Side-chain substitutions in a nanobody designed against a bacterial nucleoside diphosphate kinase regulator

A surface that mixes charged and nonpolar side chains poses a double problem: a binder must cover the hydrocarbon while leaving the charges paired or solvated. The largely helical site considered here, on a bacterial nucleoside diphosphate kinase regulator, is such a surface, and the binder is a 119-residue nanobody. All structures and binding outcomes below are computed, not measured.

Target sequence: MNARSIIVTEKDLGRLSALLRAQGEASGLDQEHLHDLQGELKRAVVVDAEDVPAGVVTMHSRVRVQDVATGESWTYTLVFPHDADIASGRLSVLAPLGTALLGYREGDEIEWRMPGGVRRVRILEVTRDVPGAKSTQATTAASEPAGSTEPSLPA

Starting nanobody: QVKLQESGGGLVQPGGSLRLSCASSVPTSRFLDMGWYRQAPGKQRELVAGITSDGLIVYADSVKGRFTISRDDAKNTVFLQMNSLTTEDTAVYYCNALRYVEREQYDYWGQGTQVTVSS

Numbering runs sequentially along each chain and follows no antibody scheme. Substitutions are always in the binder, and each candidate is made from and compared with the parent, the best design so far.

The first candidate is Asp33Asn/Thr52Pro/Val58Tyr. In the parent, Asp33 forms a salt bridge with target Arg21, Thr52 lies against target Arg15, and Val58 covers target Leu19 and Ala22. In silico, affinity declines. No reliable complex emerges, perhaps because proline distorts the binder's CDR2 or tyrosine crowds the target helix.

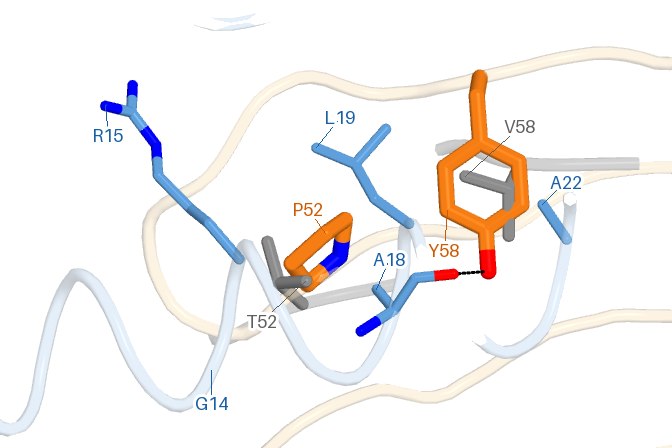
Val58Tyr and Thr52Pro near target Arg15, Leu19 and Ala22, with old side chains gray, new ones orange and target residues blue. Each close-up shows one of several predicted models, with close polar atoms joined by dashes; the text counts only contacts that most of the models share.

Leu32Trp/Leu56Met/Leu98Ile replaces three leucines. Leu32 meets target Glu10, Leu13 and Gly14, Leu56 rests on target Arg15 and Leu19, and Leu98 grazes target Ser17 and Arg21. In the model, the set seems to disfavor complex formation. Its placement is uncertain, though tryptophan may be too bulky for position 32.

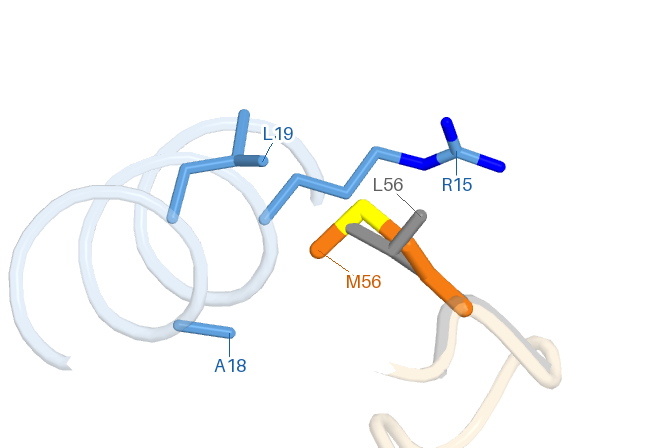
Leu56Met overlaid on the parent's pose, near target Arg15, Ala18 and Leu19.

Leu32Tyr/Asn96Glu/Gln105Val changes Leu32 along with two CDR3 amides. Asn96 hydrogen-bonds to target Arg21, while Gln105 touches target Leu13 and Lys42 and bonds to the target backbone at Leu41 and Lys42. Binding is predicted to weaken. The new contacts are unresolved, but valine cannot supply glutamine's side-chain hydrogen bonds, which may contribute.

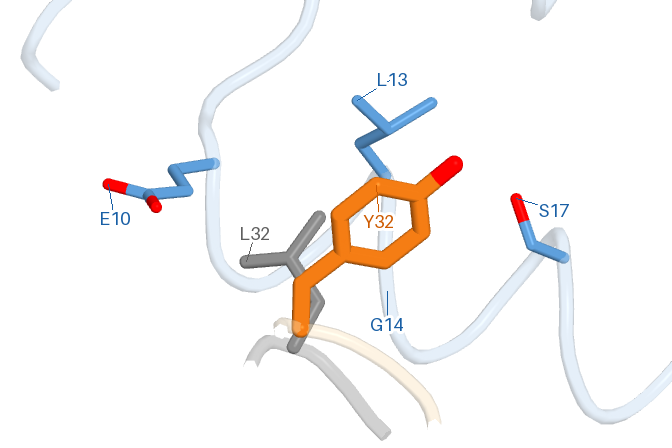
Leu32Tyr beside target Glu10, Leu13, Gly14 and Ser17.

Leu56Val/Asp107Glu shortens the side chain over target Arg15 and Leu19 and lengthens an acid paired with target Arg21. The computed effect on binding is unfavorable. No dependable geometry results; since both substitutions keep their chemical class, reach and shape may matter.

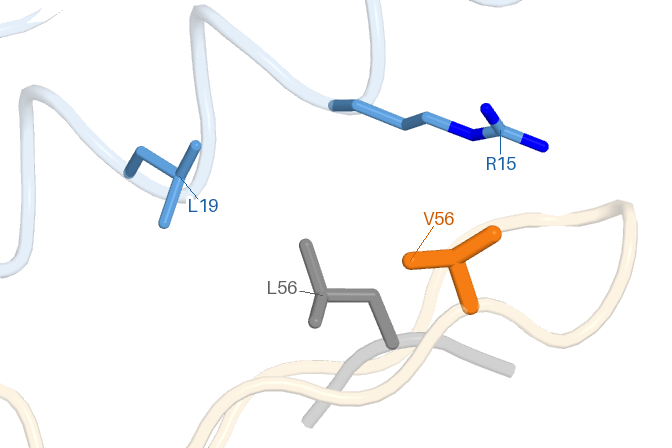
Leu56Val beside target Arg15 and Leu19.

Leu56Met/Arg103Lys changes the same leucine over target Arg15 and Leu19, plus a CDR3 arginine with no lasting target contact. The modelled interface binds better, and this candidate becomes the parent. Met56 keeps leucine's partners, and Lys103 gains none. Flexible, unbranched methionine may fit the arginine stem and neighboring leucine more closely, but neither substitution is tested alone.

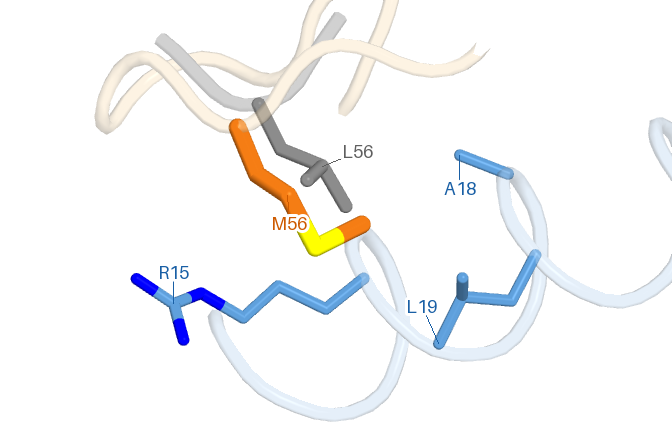
Leu56Met beside target Arg15, Ala18 and Leu19.

In Met56Gln/Val58Phe/Asp107Tyr, the outgoing methionine covers target Arg15 and Leu19, the valine meets target Ala18, Leu19 and Ala22, and the aspartate pairs with target Arg21. Put simply, this binder is predicted to stick far less tightly. It finds no settled position, plausibly because it gives up a salt bridge while disturbing nonpolar packing.

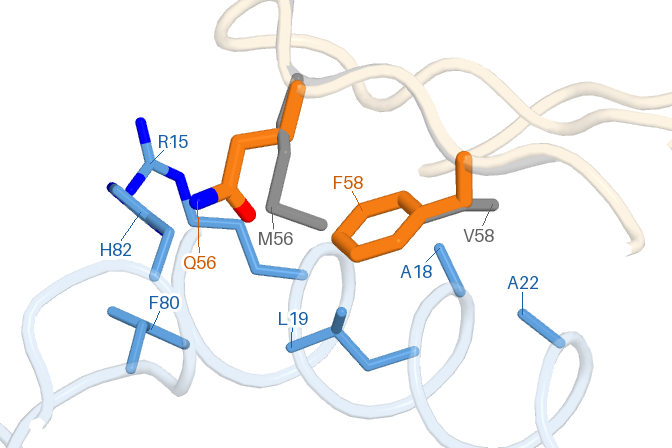
Val58Phe and Met56Gln overlaid on the parent's pose, near target Arg15, Leu19 and Ala22.

Asp33Arg/Val58Ile/Asn96Ile replaces polar partners of target Arg21 at positions 33 and 96 and enlarges the valine over target Ala18, Leu19 and Ala22. Computed affinity falls sharply. There is no trustworthy complex to inspect, but repulsion between the new arginine and target Arg21 is a reasonable suspect.

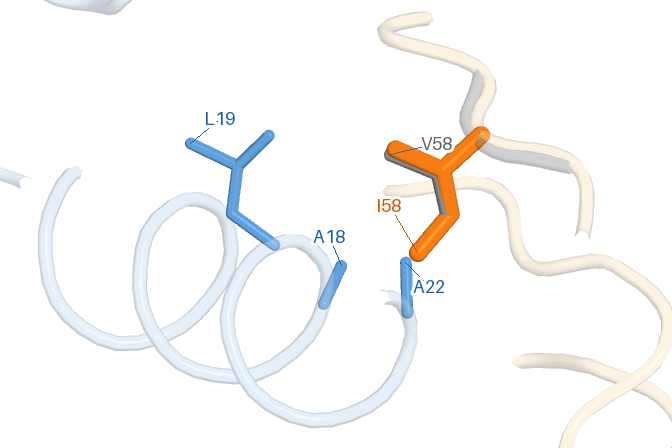
Val58Ile overlaid on the parent's pose, near target Ala18, Leu19 and Ala22.

Thr52Val/Asp54Pro/Leu98Ile alters the threonine against target Arg15, the aspartate salt-bridged to that arginine, and the leucine skimming target Ser17 and Arg21. The prediction strongly disfavors complex formation relative to the parent. The binding mode is undefined; proline removes a charge and restricts the backbone, either of which could unsettle CDR2.

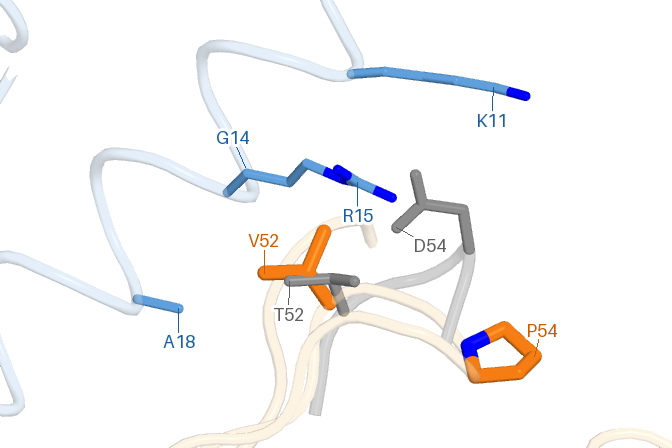
Thr52Val and Asp54Pro overlaid on the parent's pose, near target Lys11 and Arg15.

Leu32Gly/Val58Phe/Tyr100Phe spans the binder's three CDRs. Leu32 touches target Glu10, Leu13 and Gly14, Val58 sits on the patch around target Leu19, and Tyr100 leans on target Val46. Binding is predicted to weaken greatly, with no clear docking arrangement. Glycine may leave a gap, while phenylalanine may overfill valine's space.

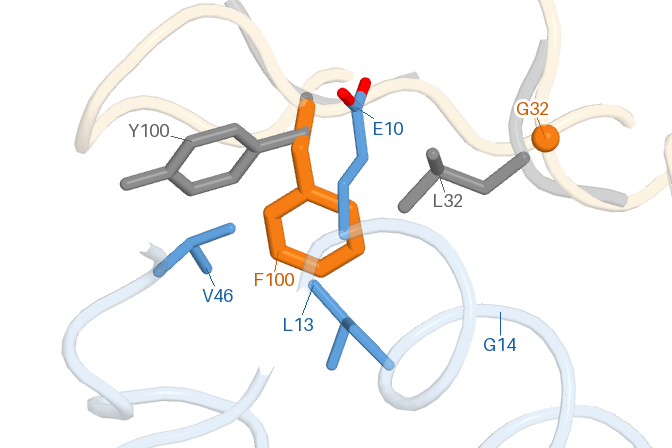
Tyr100Phe and Leu32Gly overlaid on the parent's pose, near target Glu10, Leu13 and Val46.

Asp54Trp/Val58Trp/Tyr100Trp puts tryptophan in place of the acid paired with target Arg15, the valine by target Leu19 and the tyrosine on target Val46. The computed verdict on binding is strongly unfavorable. Contacts cannot be assigned, but added bulk and a lost salt bridge are likely burdens.

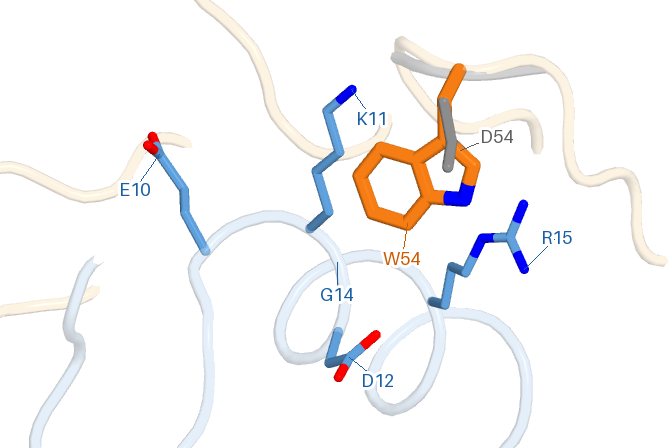
Asp54Trp overlaid on the parent's pose, near target Lys11, Asp12 and Arg15.

Leu32Lys/Asp54Ile/Asp107Glu changes the leucine against target Glu10, Leu13 and Gly14 and the aspartates paired with target Arg15 and Arg21. The modelled interface binds much worse. The complex is poorly defined, and any attraction between lysine and target Glu10 apparently fails to offset the disturbed packing and charge pairing.

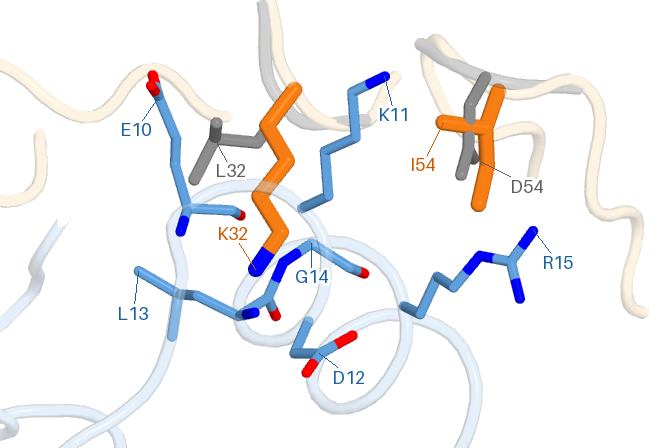
Asp54Ile and Leu32Lys overlaid on the parent's pose, near target Glu10, Leu13 and Arg15.

Tyr100Asn/Gln105Lys is confined to CDR3, where Tyr100 covers target Val46 and Gln105 touches target Leu13 and bonds to the backbone of target Leu41. This binder is expected to hold the target far less tightly. No convincing placement is found. Asparagine offers little nonpolar surface, and lysine may be unwelcome near target Lys42.

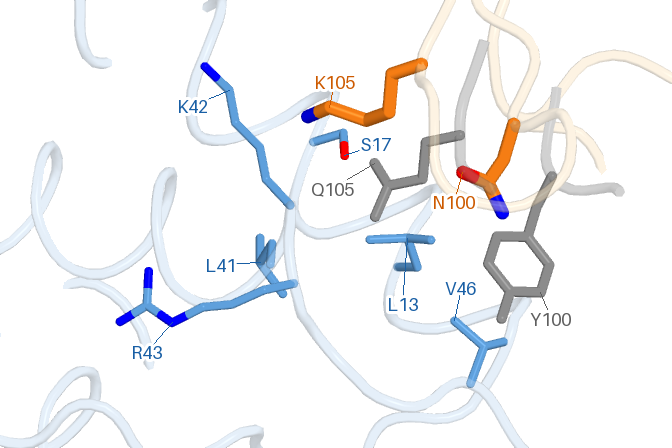
Gln105Lys and Tyr100Asn near target Leu13, Leu41, Lys42 and Val46.

Arg30Ser/Asp33Phe/Arg99Leu replaces two arginines that lack persistent target contacts and an aspartate salt-bridged to target Arg21. In silico, affinity improves greatly, and all three substitutions join Met56 and Lys103 in the new parent. Phe33 lies against target Ala18 and Arg21, whereas Ser30 and Leu99 have no stable partners. The ring probably buries alanine and arginine surface while binder Asn96 and Asp107 continue to satisfy the charge. Removing two positive charges may also help at this arginine-bearing site, so the gain cannot be assigned to Phe33 alone.

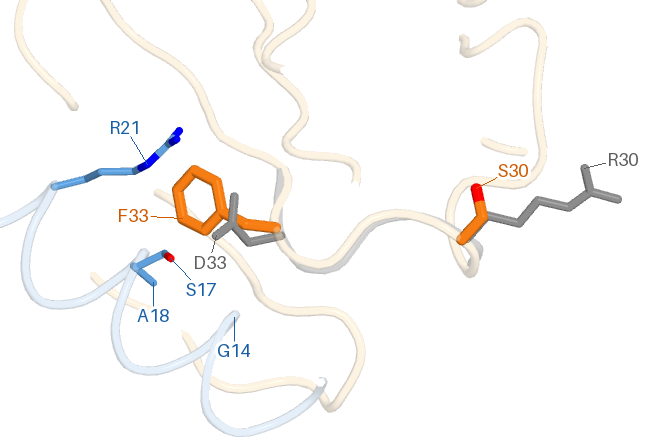
Asp33Phe and Arg30Ser with target Gly14, Ser17, Ala18 and Arg21.

Leu32Val/Thr52Ile/Tyr100Ser changes the leucine now on target Glu10 and Leu13, the threonine on target Arg15 and the tyrosine on target Val46. In the model, it seems to disfavor complex formation heavily. The orientation is uncertain, but the shorter side chains at 32 and 100 may no longer reach their partners.

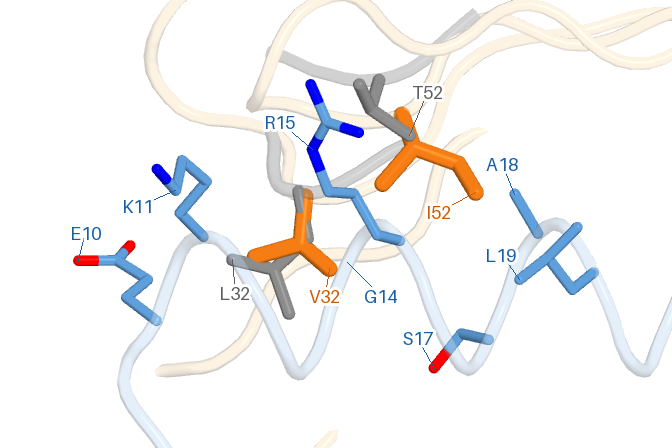
Leu32Val and Thr52Ile overlaid on the parent's pose, near target Glu10, Gly14 and Arg15.

Leu98Tyr/Tyr100Met/Gln105Trp reshapes CDR3. Leu98 brushes target Ser17 and Arg21, Tyr100 covers target Val46, and Gln105 meets target Leu13 and Lys42 while bonding to the target's Leu41 backbone. Binding is predicted to weaken. Tyr98 gains contact with target Arg21, and Trp105 keeps glutamine's packing partners but loses the hydrogen bond. Met100 scarcely reaches target Val46, and binder Leu32 loses target Leu13. These losses presumably outweigh the added contact.

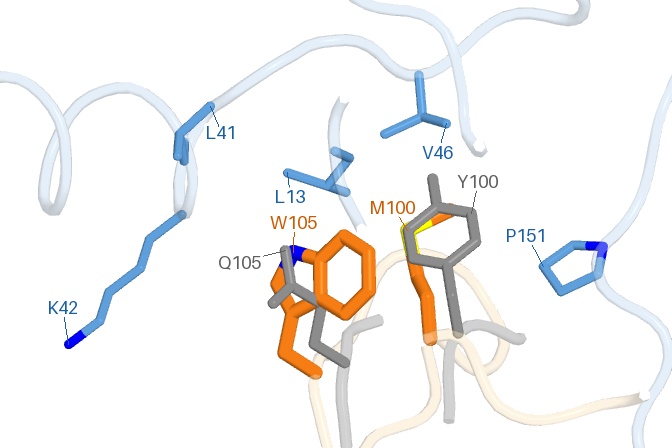
Gln105Trp and Tyr100Met near target Leu13, Leu41, Lys42 and Val46, with the parent overlaid on the new pose.

Leu32Arg/Met56Tyr/Gln105Tyr replaces the same glutamine, the leucine on target Glu10 and Leu13, and the methionine on target Arg15 and Leu19. The predicted effect on binding is highly unfavorable. Arg32 forms a salt bridge with target Glu10 and touches target Gly14, Tyr56 adds target His82 to methionine's partners, and binder Leu98 settles against target Arg21. However, position 32 leaves target Leu13, and Tyr105 retains the packing without the backbone hydrogen bond. Those losses may matter more than the gains, although the contacts do not explain the size of the decline.

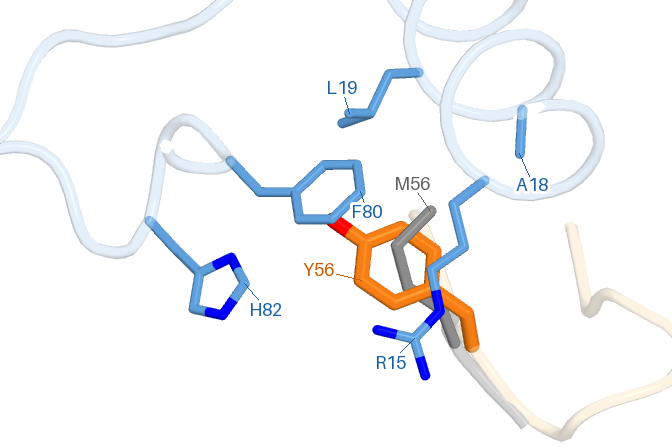
Met56Tyr near target Arg15, Leu19, Phe80 and His82.

Met56Lys/Asn96Ile changes the methionine over target Arg15 and Leu19 and the asparagine bonded to target Arg21. The modelled interface binds far worse and has no well-defined geometry. Lysine may repel target Arg15, and isoleucine cannot replace the amide as a partner for target Arg21.

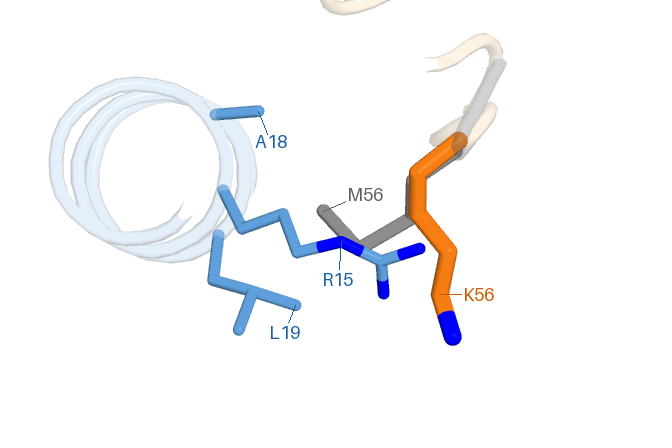
Met56Lys overlaid on the parent's pose, near target Arg15, Ala18 and Leu19.

In Asp54Glu/Tyr100Arg/Asp107Phe, the outgoing Asp54 touches target Lys11 and pairs with target Arg15, Tyr100 rests on target Val46, and Asp107 pairs with target Arg21. This binder is predicted to stick much less tightly. No credible complex results, possibly because target Arg21 loses its remaining acidic partner on the binder and a charge now faces nonpolar target Val46.

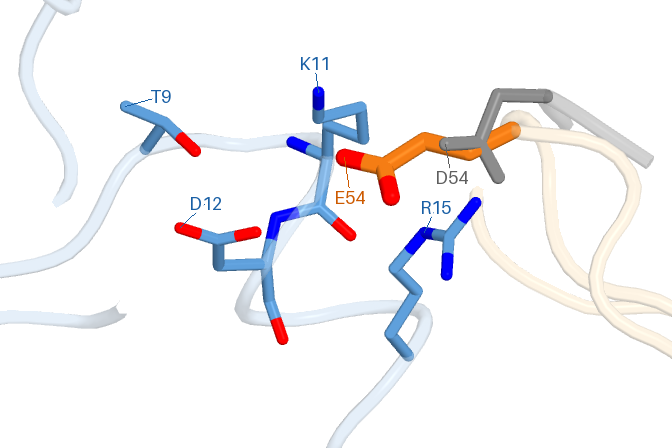
Asp54Glu overlaid on the parent's pose, near target Lys11, Asp12 and Arg15.

The best design overall carries Arg30Ser/Asp33Phe/Leu56Met/Arg99Leu/Arg103Lys. It is predicted to bind far better than the starting nanobody, and its interface is modelled with confidence.

Final nanobody: QVKLQESGGGLVQPGGSLRLSCASSVPTSSFLFMGWYRQAPGKQRELVAGITSDGMIVYADSVKGRFTISRDDAKNTVFLQMNSLTTEDTAVYYCNALLYVEKEQYDYWGQGTQVTVSS

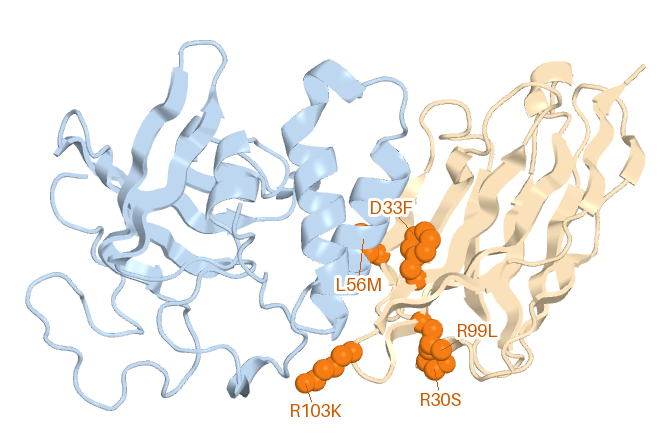
The final complex, with the target pale blue, the binder pale orange and side chains that differ from the start as orange spheres.

The predictions favor a binder that gives the target's Arg15 and Arg21 both polar partners and nonpolar cover. Around target Arg21, these are an aspartate at binder position 107, an asparagine at 96, an aromatic ring at 33 and framework Leu47. Around target Arg15, they are an aspartate at 54, a small threonine at 52 and a flexible, nonpolar methionine at 56 that also reaches target Leu19. Elsewhere the favored binder has leucine at 32 against target Glu10 and Leu13, compact valine at 58 over target Ala18 and Ala22, tyrosine at 100 on target Val46, and glutamine at 105 bonded to the target backbone.

The predictions argue against positive charges beside the target arginines, larger residues at 58, proline in CDR2, replacing Asp54 or Asp107, and trading the Gln105 hydrogen bond for bulk. A salt bridge alone is a poor guide, since the best design gives one up and a much poorer candidate gains one. Because every candidate combines substitutions, these preferences at single positions remain inferences.